Design review of a minibinder against PqqD

The target is the pyrroloquinoline quinone biosynthesis peptide chaperone PqqD from Actinomadura: MGDHPGRPGQGAGRAGLQVRRAVVAAGRGRARLRAEVNAAEWRPRIRRGIVLRWDGVRESDILLMPERVVVLNPQAGQILRLCDGTRTAADISTILAERFPNAPVATEVPTFLRRIQDQGWFA

The starting binder has 66 residues: NKKFKGKSFFDYYIEPIPRKESIKLLGDPRGLSKEQSKKIYKRVEKEKLNRDQIIDLILEVAKKNQ

Here is the predicted structure of the unmutated complex.
Amino acid sequence: MGDHPGRPGQGAGRAGLQVRRAVVAAGRGRARLRAEVNAAEWRPRIRRGIVLRWDGVRESDILLMPERVVVLNPQAGQILRLCDGTRTAADISTILAERFPNAPVATEVPTFLRRIQDQGWFA
Amino acid sequence: NKKFKGKSFFDYYIEPIPRKESIKLLGDPRGLSKEQSKKIYKRVEKEKLNRDQIIDLILEVAKKNQ
Repeated sequence: MGDHPGRPGQGAGRAGLQVRRAVVAAGRGRARLRAEVNAAEWRPRIRRGIVLRWDGVRESDILLMPERVVVLNPQAGQILRLCDGTRTAADISTILAERFPNAPVATEVPTFLRRIQDQGWFA
Repeated sequence: NKKFKGKSFFDYYIEPIPRKESIKLLGDPRGLSKEQSKKIYKRVEKEKLNRDQIIDLILEVAKKNQ
């Protein structure tokens, strides 16, 4: 009954994790960012100064920013309306699985949230 | 609209050129400079601007760039 996926310290502890721990100690913001992407702990919230709204001209939801306009497909509009800081990523996945039972929500939600985080559009 | 590539269930694109209709309704979001954007984000936080105030501020600054 040896489960090796559950030993993060072993594989990363000497080569990967020790290097990663040293980087985390020197770059604490990076470790916090990885924890914020963790579905159980992270509560994504659209950055203040970015406005999610329906735009009648484009017939689409948009993110209105000082530097650009981002046009969303309907599903992206729905997930981003859930990103108000009150829901974990897991909560968001659960809600969207009910709304889109035939979509690959388990992979698509974390992937999308990471894309928005990487863009700097979450607080 | 074919600008979504259809490869991701949740998808977006960054609008490269403001549509003519956008200029009429929202002003021209010609892409404020990094400096202008930073000032807006800072002001939003400092003054606790609400949603409508944020929209008005962005559009007002963008209009002046015309």

The site centres on a target strand, V69 to L72, which pairs with the binder's strand through backbone hydrogen bonds. Binder F10 and Y12 occupy largely hydrophobic pockets on either side of target F112, while the binder's second and third helices cover the target loops around R48 and P66. All structures and binding outcomes here are computed predictions, not measurements. Each design modifies the running best, initially the starting binder.

F10Y/E21Y/I54Y is predicted to be very damaging. It adds a hydroxyl in the pocket by target I79, replaces a peripheral first-helix glutamate, and enlarges a third-helix side chain resting on target G49 and V51. The binder cannot be placed reliably, so contacts cannot identify the cause.

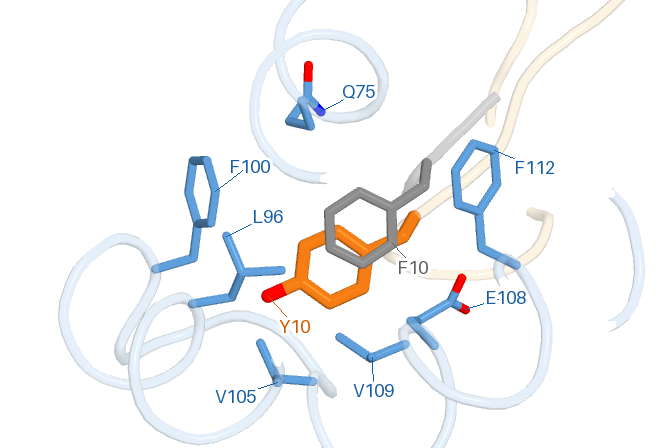
F10Y, overlaid on the earlier pose near target L96 and F112, with the old side chain gray, the new one orange and target residues blue. Each close-up shows one of several predicted models, with close polar atoms joined by dashes; the text counts only contacts that most of the models share.

With S37P/V44M in the second helix, the modelled interaction gets much weaker. Binder residue 37 moves from target P66 to E67, and residue 44 stops packing against target R48. The pose shifts, and binder D11 loses its salt bridge to target R115. Proline may disturb the helix, though neither swap is tested alone.

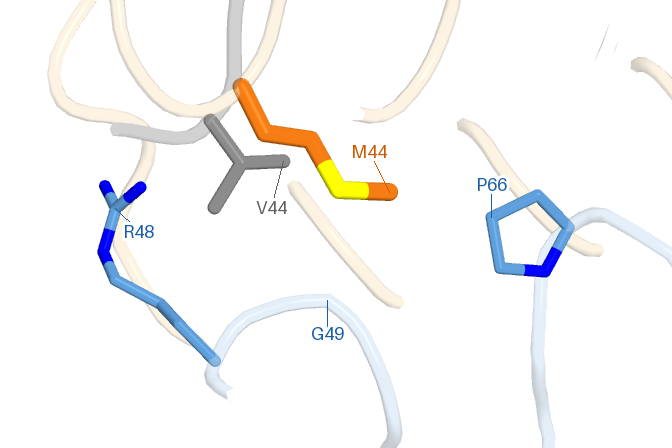
V44M beside target R48, G49 and P66.

Y13F/Y41R is predicted to bind far worse, and no dependable complex emerges. Strand residue 13, on target V71, gives up only a hydroxyl. Replacing second-helix Y41 seems more disruptive, since it lies across target R47 to I50 and hydrogen-bonds to target E67.

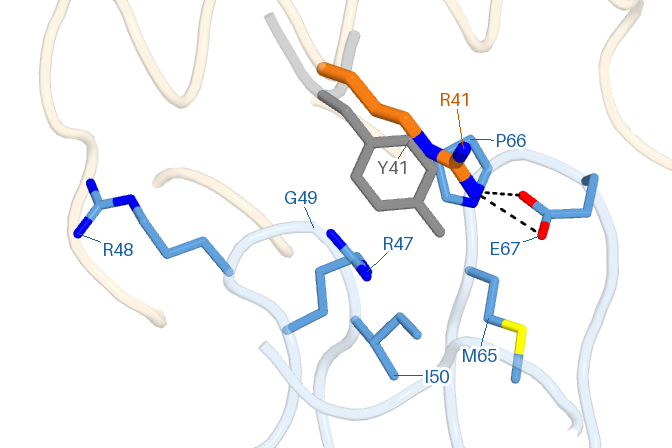
Y41R near target R47 to I50, P66 and E67.

Y12L/E15F/L32Y is predicted to bind worse. Leucine reaches only target F112 in the pocket that Y12 filled. Binder position 15 loses its salt bridge to target R58 and its backbone pairing with V69, and binder loop residue 32 loses its backbone bond to target P66. Any of these losses could contribute.

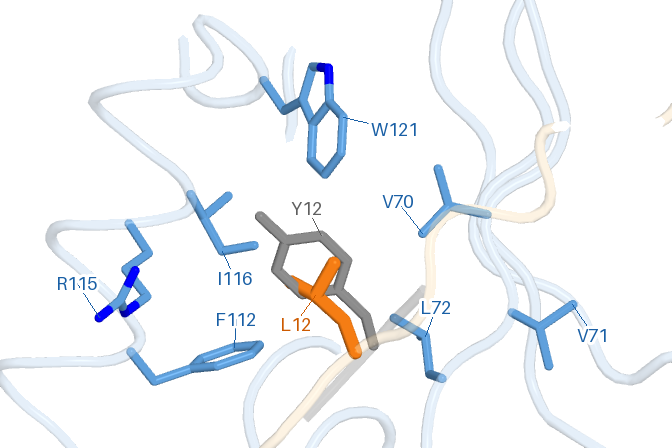
Y12L among target L72, F112 and W121.

Y12F/P29A is predicted to be highly advantageous and becomes the running best. Binder F12 gives up the hydrogen bond to target Q119 but still sits among V70, L72, F112, R115, I116 and W121, a mostly nonpolar pocket that may prefer a plain ring. Binder A29 meets target V51 and R53, where proline had no stable contact. The pose shifts, bringing first-helix S22 onto target P66 as binder L32 and I40 leave it. Removing proline may let that helix settle, but the credit cannot be divided.

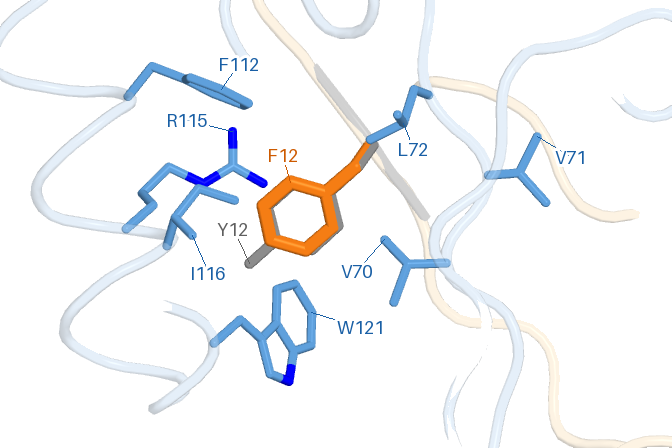
Y12F among target V70, F112, I116 and W121.

F9Q/F10W, in the loop before the binder's strand, is predicted to be tolerated, without displacing the running best. Glutamine loses packing against target F100, A103 and E108 but makes backbone bonds with Q75 and A76. Tryptophan reaches target V105 while leaving L96 and F112. The gains may offset the losses.

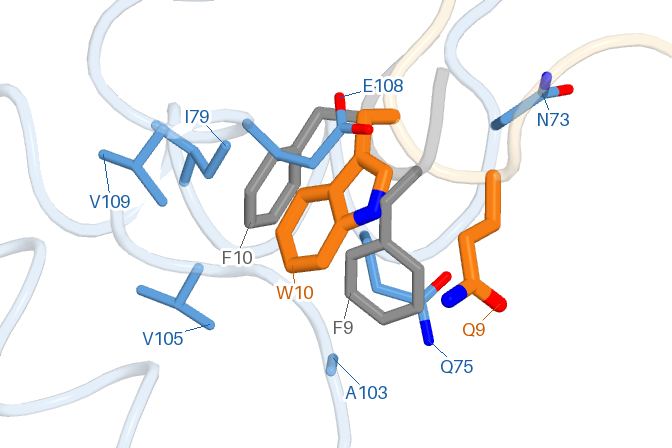
F9Q/F10W near target Q75, I79 and V105.

The modelled interaction gets much weaker with I17H/S22W. Loop residue H17 gains a backbone bond to target E67, but tryptophan loses serine's hydrogen bond to target P66. Binder L26 also comes away from target M65 and P66, suggesting that the bulky ring props the first helix off the surface.

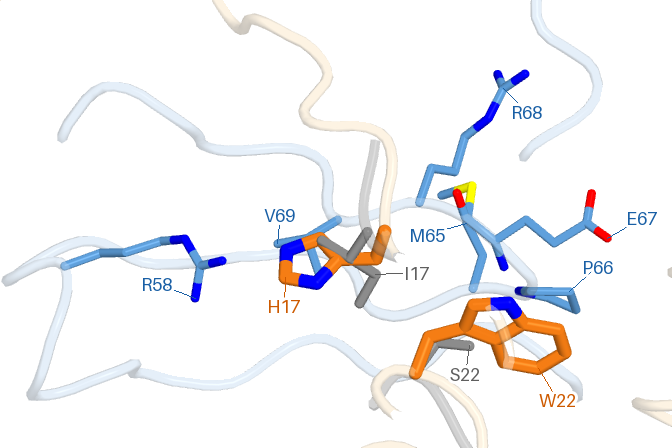
I17H/S22W beside target P66, E67 and V69.

F10Y/I17Y is predicted to be damaging. Binder Y10 keeps most of its pocket but misses target L96, while binder Y17 still touches target V69. Nearby, binder F9 loses contact with target F100, and binder S22 its hydrogen bond to target P66. These small changes do not single out either swap.

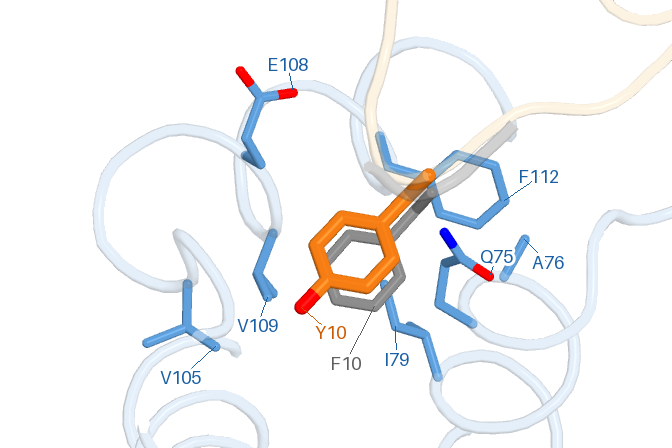
F10Y among target I79, V109 and F112.

F10N/E15D is predicted to bind about as well as the running best and is not kept. Asparagine retains much of the pocket contact and hydrogen-bonds to the backbone of target E108, perhaps compensating for the missing ring. Aspartate, shorter but still negative, preserves the salt bridge to target R58 and the pairing with V69.

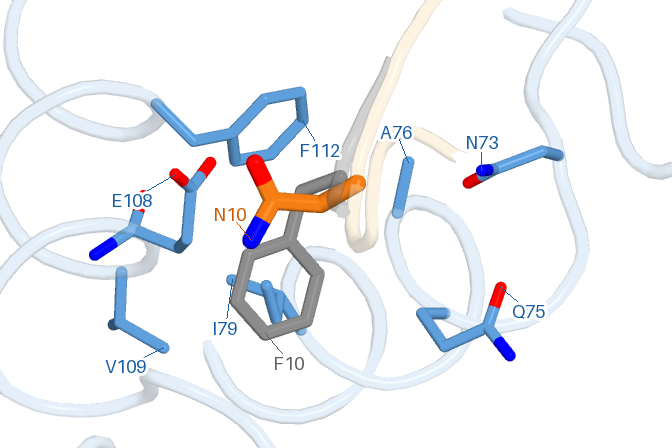
F10N near target Q75, I79 and E108.

R30Q/E35K/D56E, one swap in each helix, is predicted to bind better and is carried forward. Binder residue 30 loses its hydrogen bond to target R48, residue 35 stays off the interface, and the salt bridge from residue 56 moves from target R48 to R47. Binder I17 gains a backbone bond to target E67. Removing a positive charge near this arginine-rich loop may help, as may the longer acid.

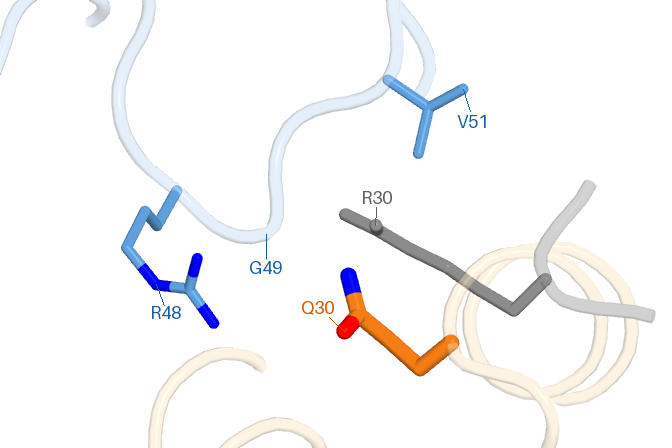
R30Q beside target R48, G49 and V51.

R19Q/L26A/Q30Y, all in the first helix, is predicted to be strongly damaging. Glutamine loses the salt bridge to target E67, and alanine hardly reaches the patch of target V51, L64, M65 and P66 that leucine covered. Tyrosine's new contacts with target G49 and V51 apparently cannot make up for this.

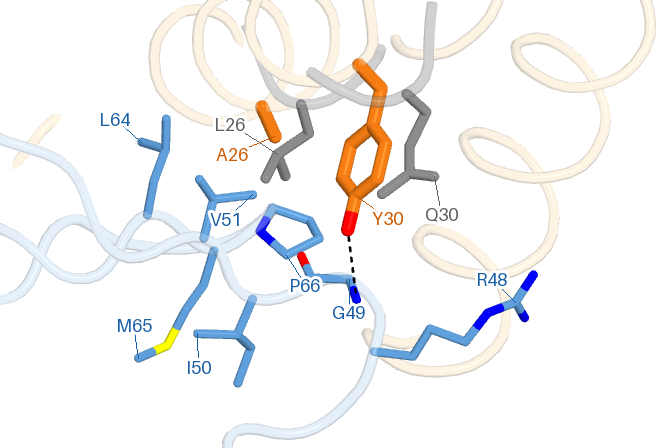
L26A/Q30Y near target G49, V51, L64 and P66.

F4Q/R51K leaves the modelled interaction about the same, so the running best stands. Binder loop residue 4 lets go of target V71 to N73, which suggests that this packing is dispensable. In the third helix, lysine stays on target P66 and trades M65 and the like-charged R68 for E67.

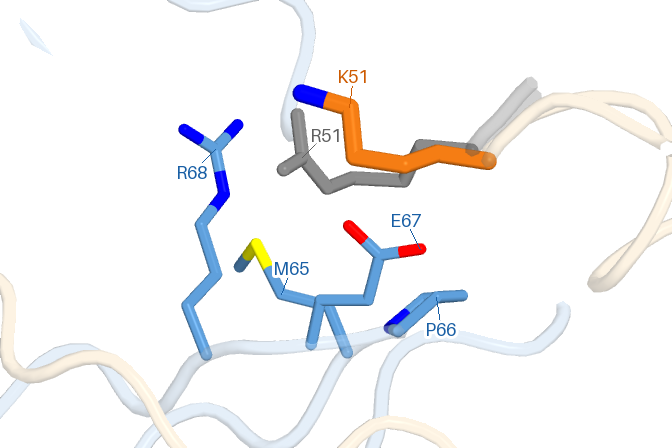
R51K beside target M65 to R68.

F12D/Y13F/E56A is predicted to bind much worse. Aspartate, small and charged, abandons the hydrophobic pocket around target W121, probably the main cost. Binder F13 keeps tyrosine's contacts with target V71, but alanine removes the salt bridge to target R47, which may add to the loss.

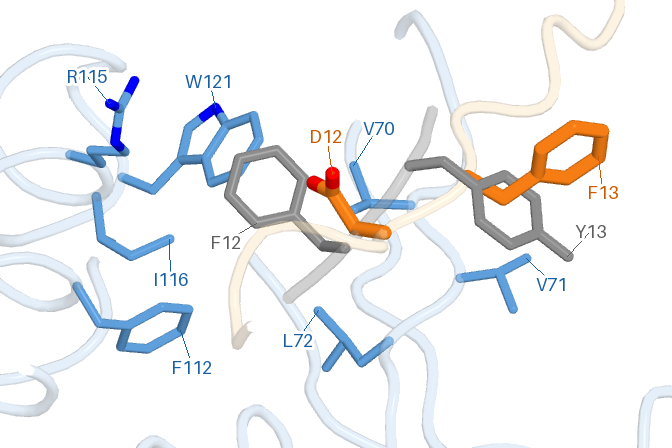
F12D/Y13F near target V71, F112 and W121.

With S22D/I55Y, the modelled interaction gets far weaker. Aspartate leaves target P66 for a salt bridge with R58, but also lies near the target's negative D55. The third-helix tyrosine keeps target P66 while losing R47 and G49. Binder I17 and R19 lose their bonds to target E67, suggesting a poorer fit around this loop.

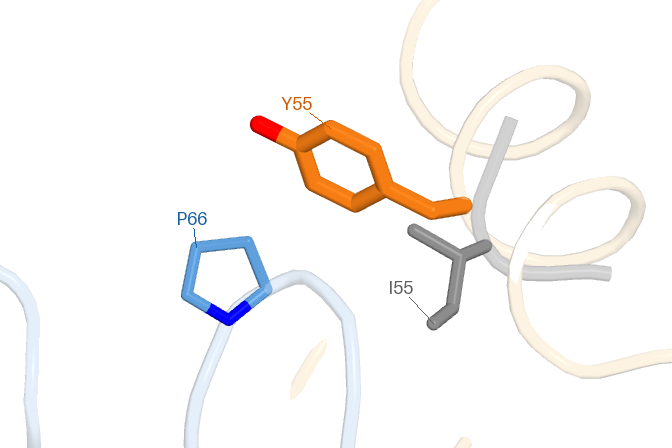
I55Y beside target P66, with the earlier binder overlaid on the new pose.

E15N/L26V/E56R is predicted to be damaging. Asparagine keeps the strand pairing, but replacing the acids removes the salt bridges to target R58 and R47, and the shorter valine no longer reaches target V51. Both charge and packing plausibly matter.

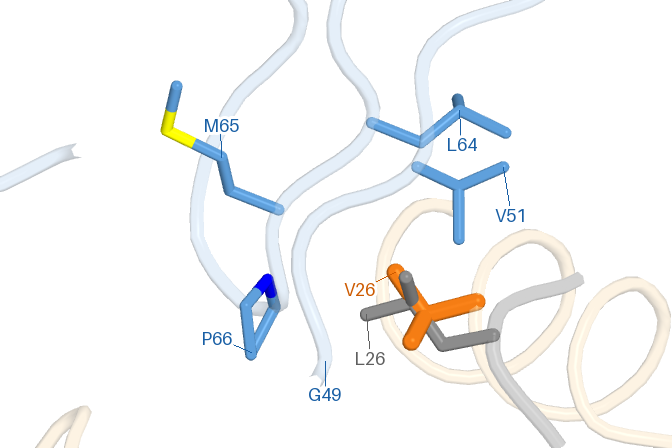
L26V near target V51, L64 and P66.

P16K/R19K is predicted to be tolerated but is not adopted. Binder position 16, at the strand's end, only grazes the target either way. Binder K19 still rests against target E67 without the salt bridge, so that bridge appears optional.

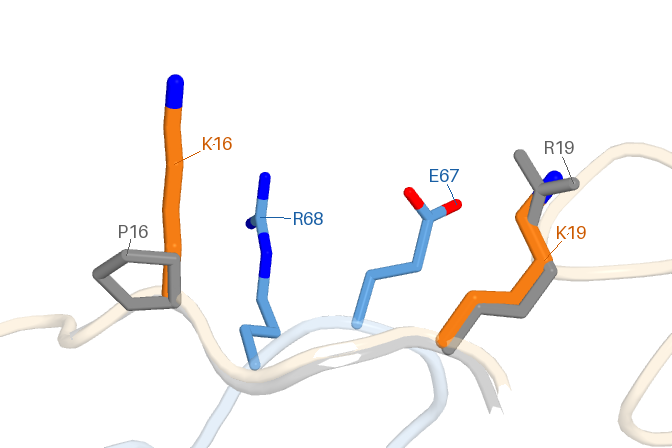
P16K/R19K beside target E67 and R68.

F9K/I14D/Q30P is predicted to bind far worse. Lysine loses the ring's packing against target F100, A103 and E108. On the binder's strand, aspartate gains a salt bridge to target R68 but gives up hydrophobic contact with W121. Proline makes no lasting contact and may also strain the first helix.

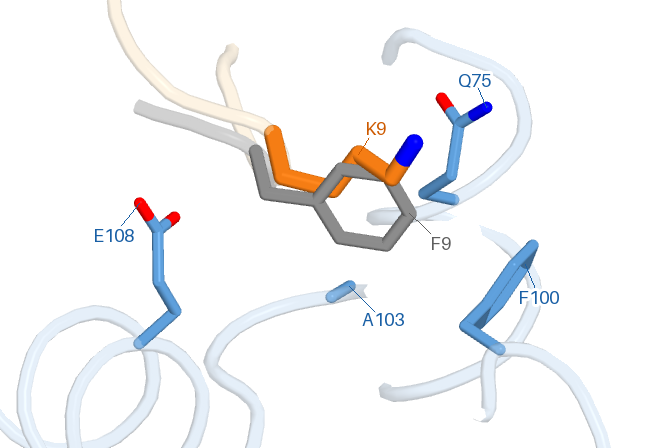
F9K near target Q75, F100, A103 and E108.

The modelled interaction is essentially unchanged by Y13Q/L59G, which is not kept. Glutamine loses side-chain packing against target V71 but preserves the backbone pairing, apparently the more important part. Glycine in the third helix largely releases target R48 and G49, perhaps offset by a new hydrogen bond from binder Q30 to target R48.

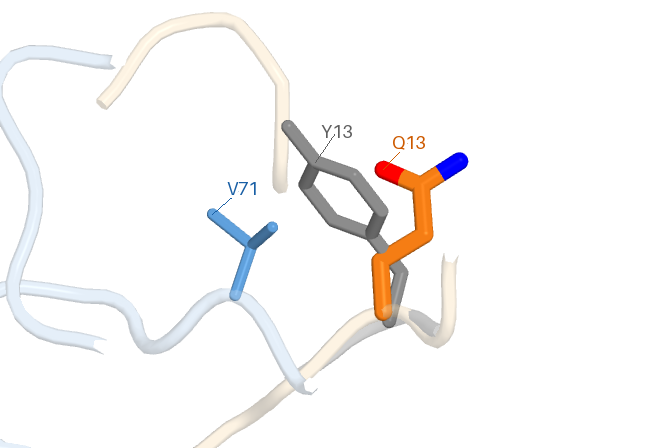
Y13Q beside target V71.

F10Y/R51F is predicted to be tolerated, and the running best stays. Tyrosine again misses target L96. Phenylalanine keeps the packing against target M65, P66 and R68, adds H4 and G6, and removes a positive charge beside R68. That may balance a cost from tyrosine, or both swaps may be nearly neutral.

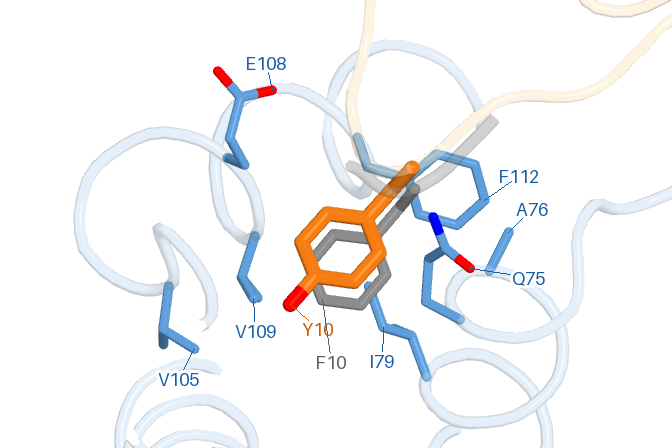
F10Y among target A76, I79 and F112.

The best design overall carries Y12F/P29A/R30Q/E35K/D56E and is predicted to bind far better than the start, with a confidently modelled interface: NKKFKGKSFFDFYIEPIPRKESIKLLGDAQGLSKKQSKKIYKRVEKEKLNRDQIIELILEVAKKNQ

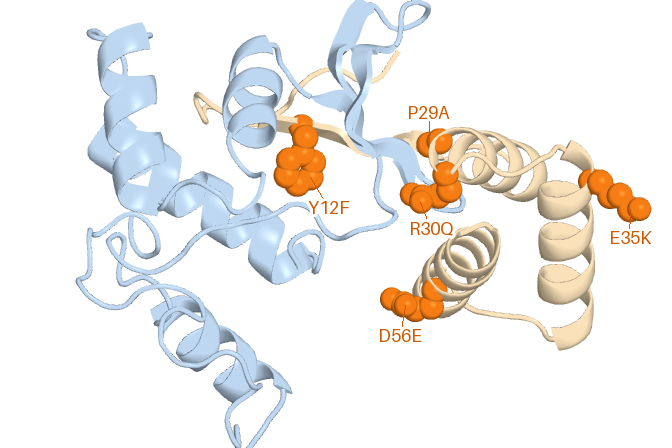
The final complex, with the target pale blue, the binder pale orange and the side chains changed from the start as orange spheres.

The predictions favor a binder strand, residues 11 to 15, paired with target V69 to N73 and anchored by phenylalanine at binder position 12. Designs with leucine or aspartate there fare worse. They also favor hydrophobic I14 beside target W121, and a first helix with small, neutral S22, full-sized L26 and A29 lying against the target's V51 and L64 to P66 surface. Acids at binder positions 15 and 56 suit target R58 and R47. Binder positions 4, 10, 13, 16, 19, 51 and 59 accept some substitutions, and position 9 accepts glutamine alongside W10.

Because every swap comes with others, these preferences remain inferences. On that footing, the predictions argue against charge at binder positions 12 and 14, bulk or an acid at 22, a smaller side chain at 26, a large ring at 55, and new prolines in the helices.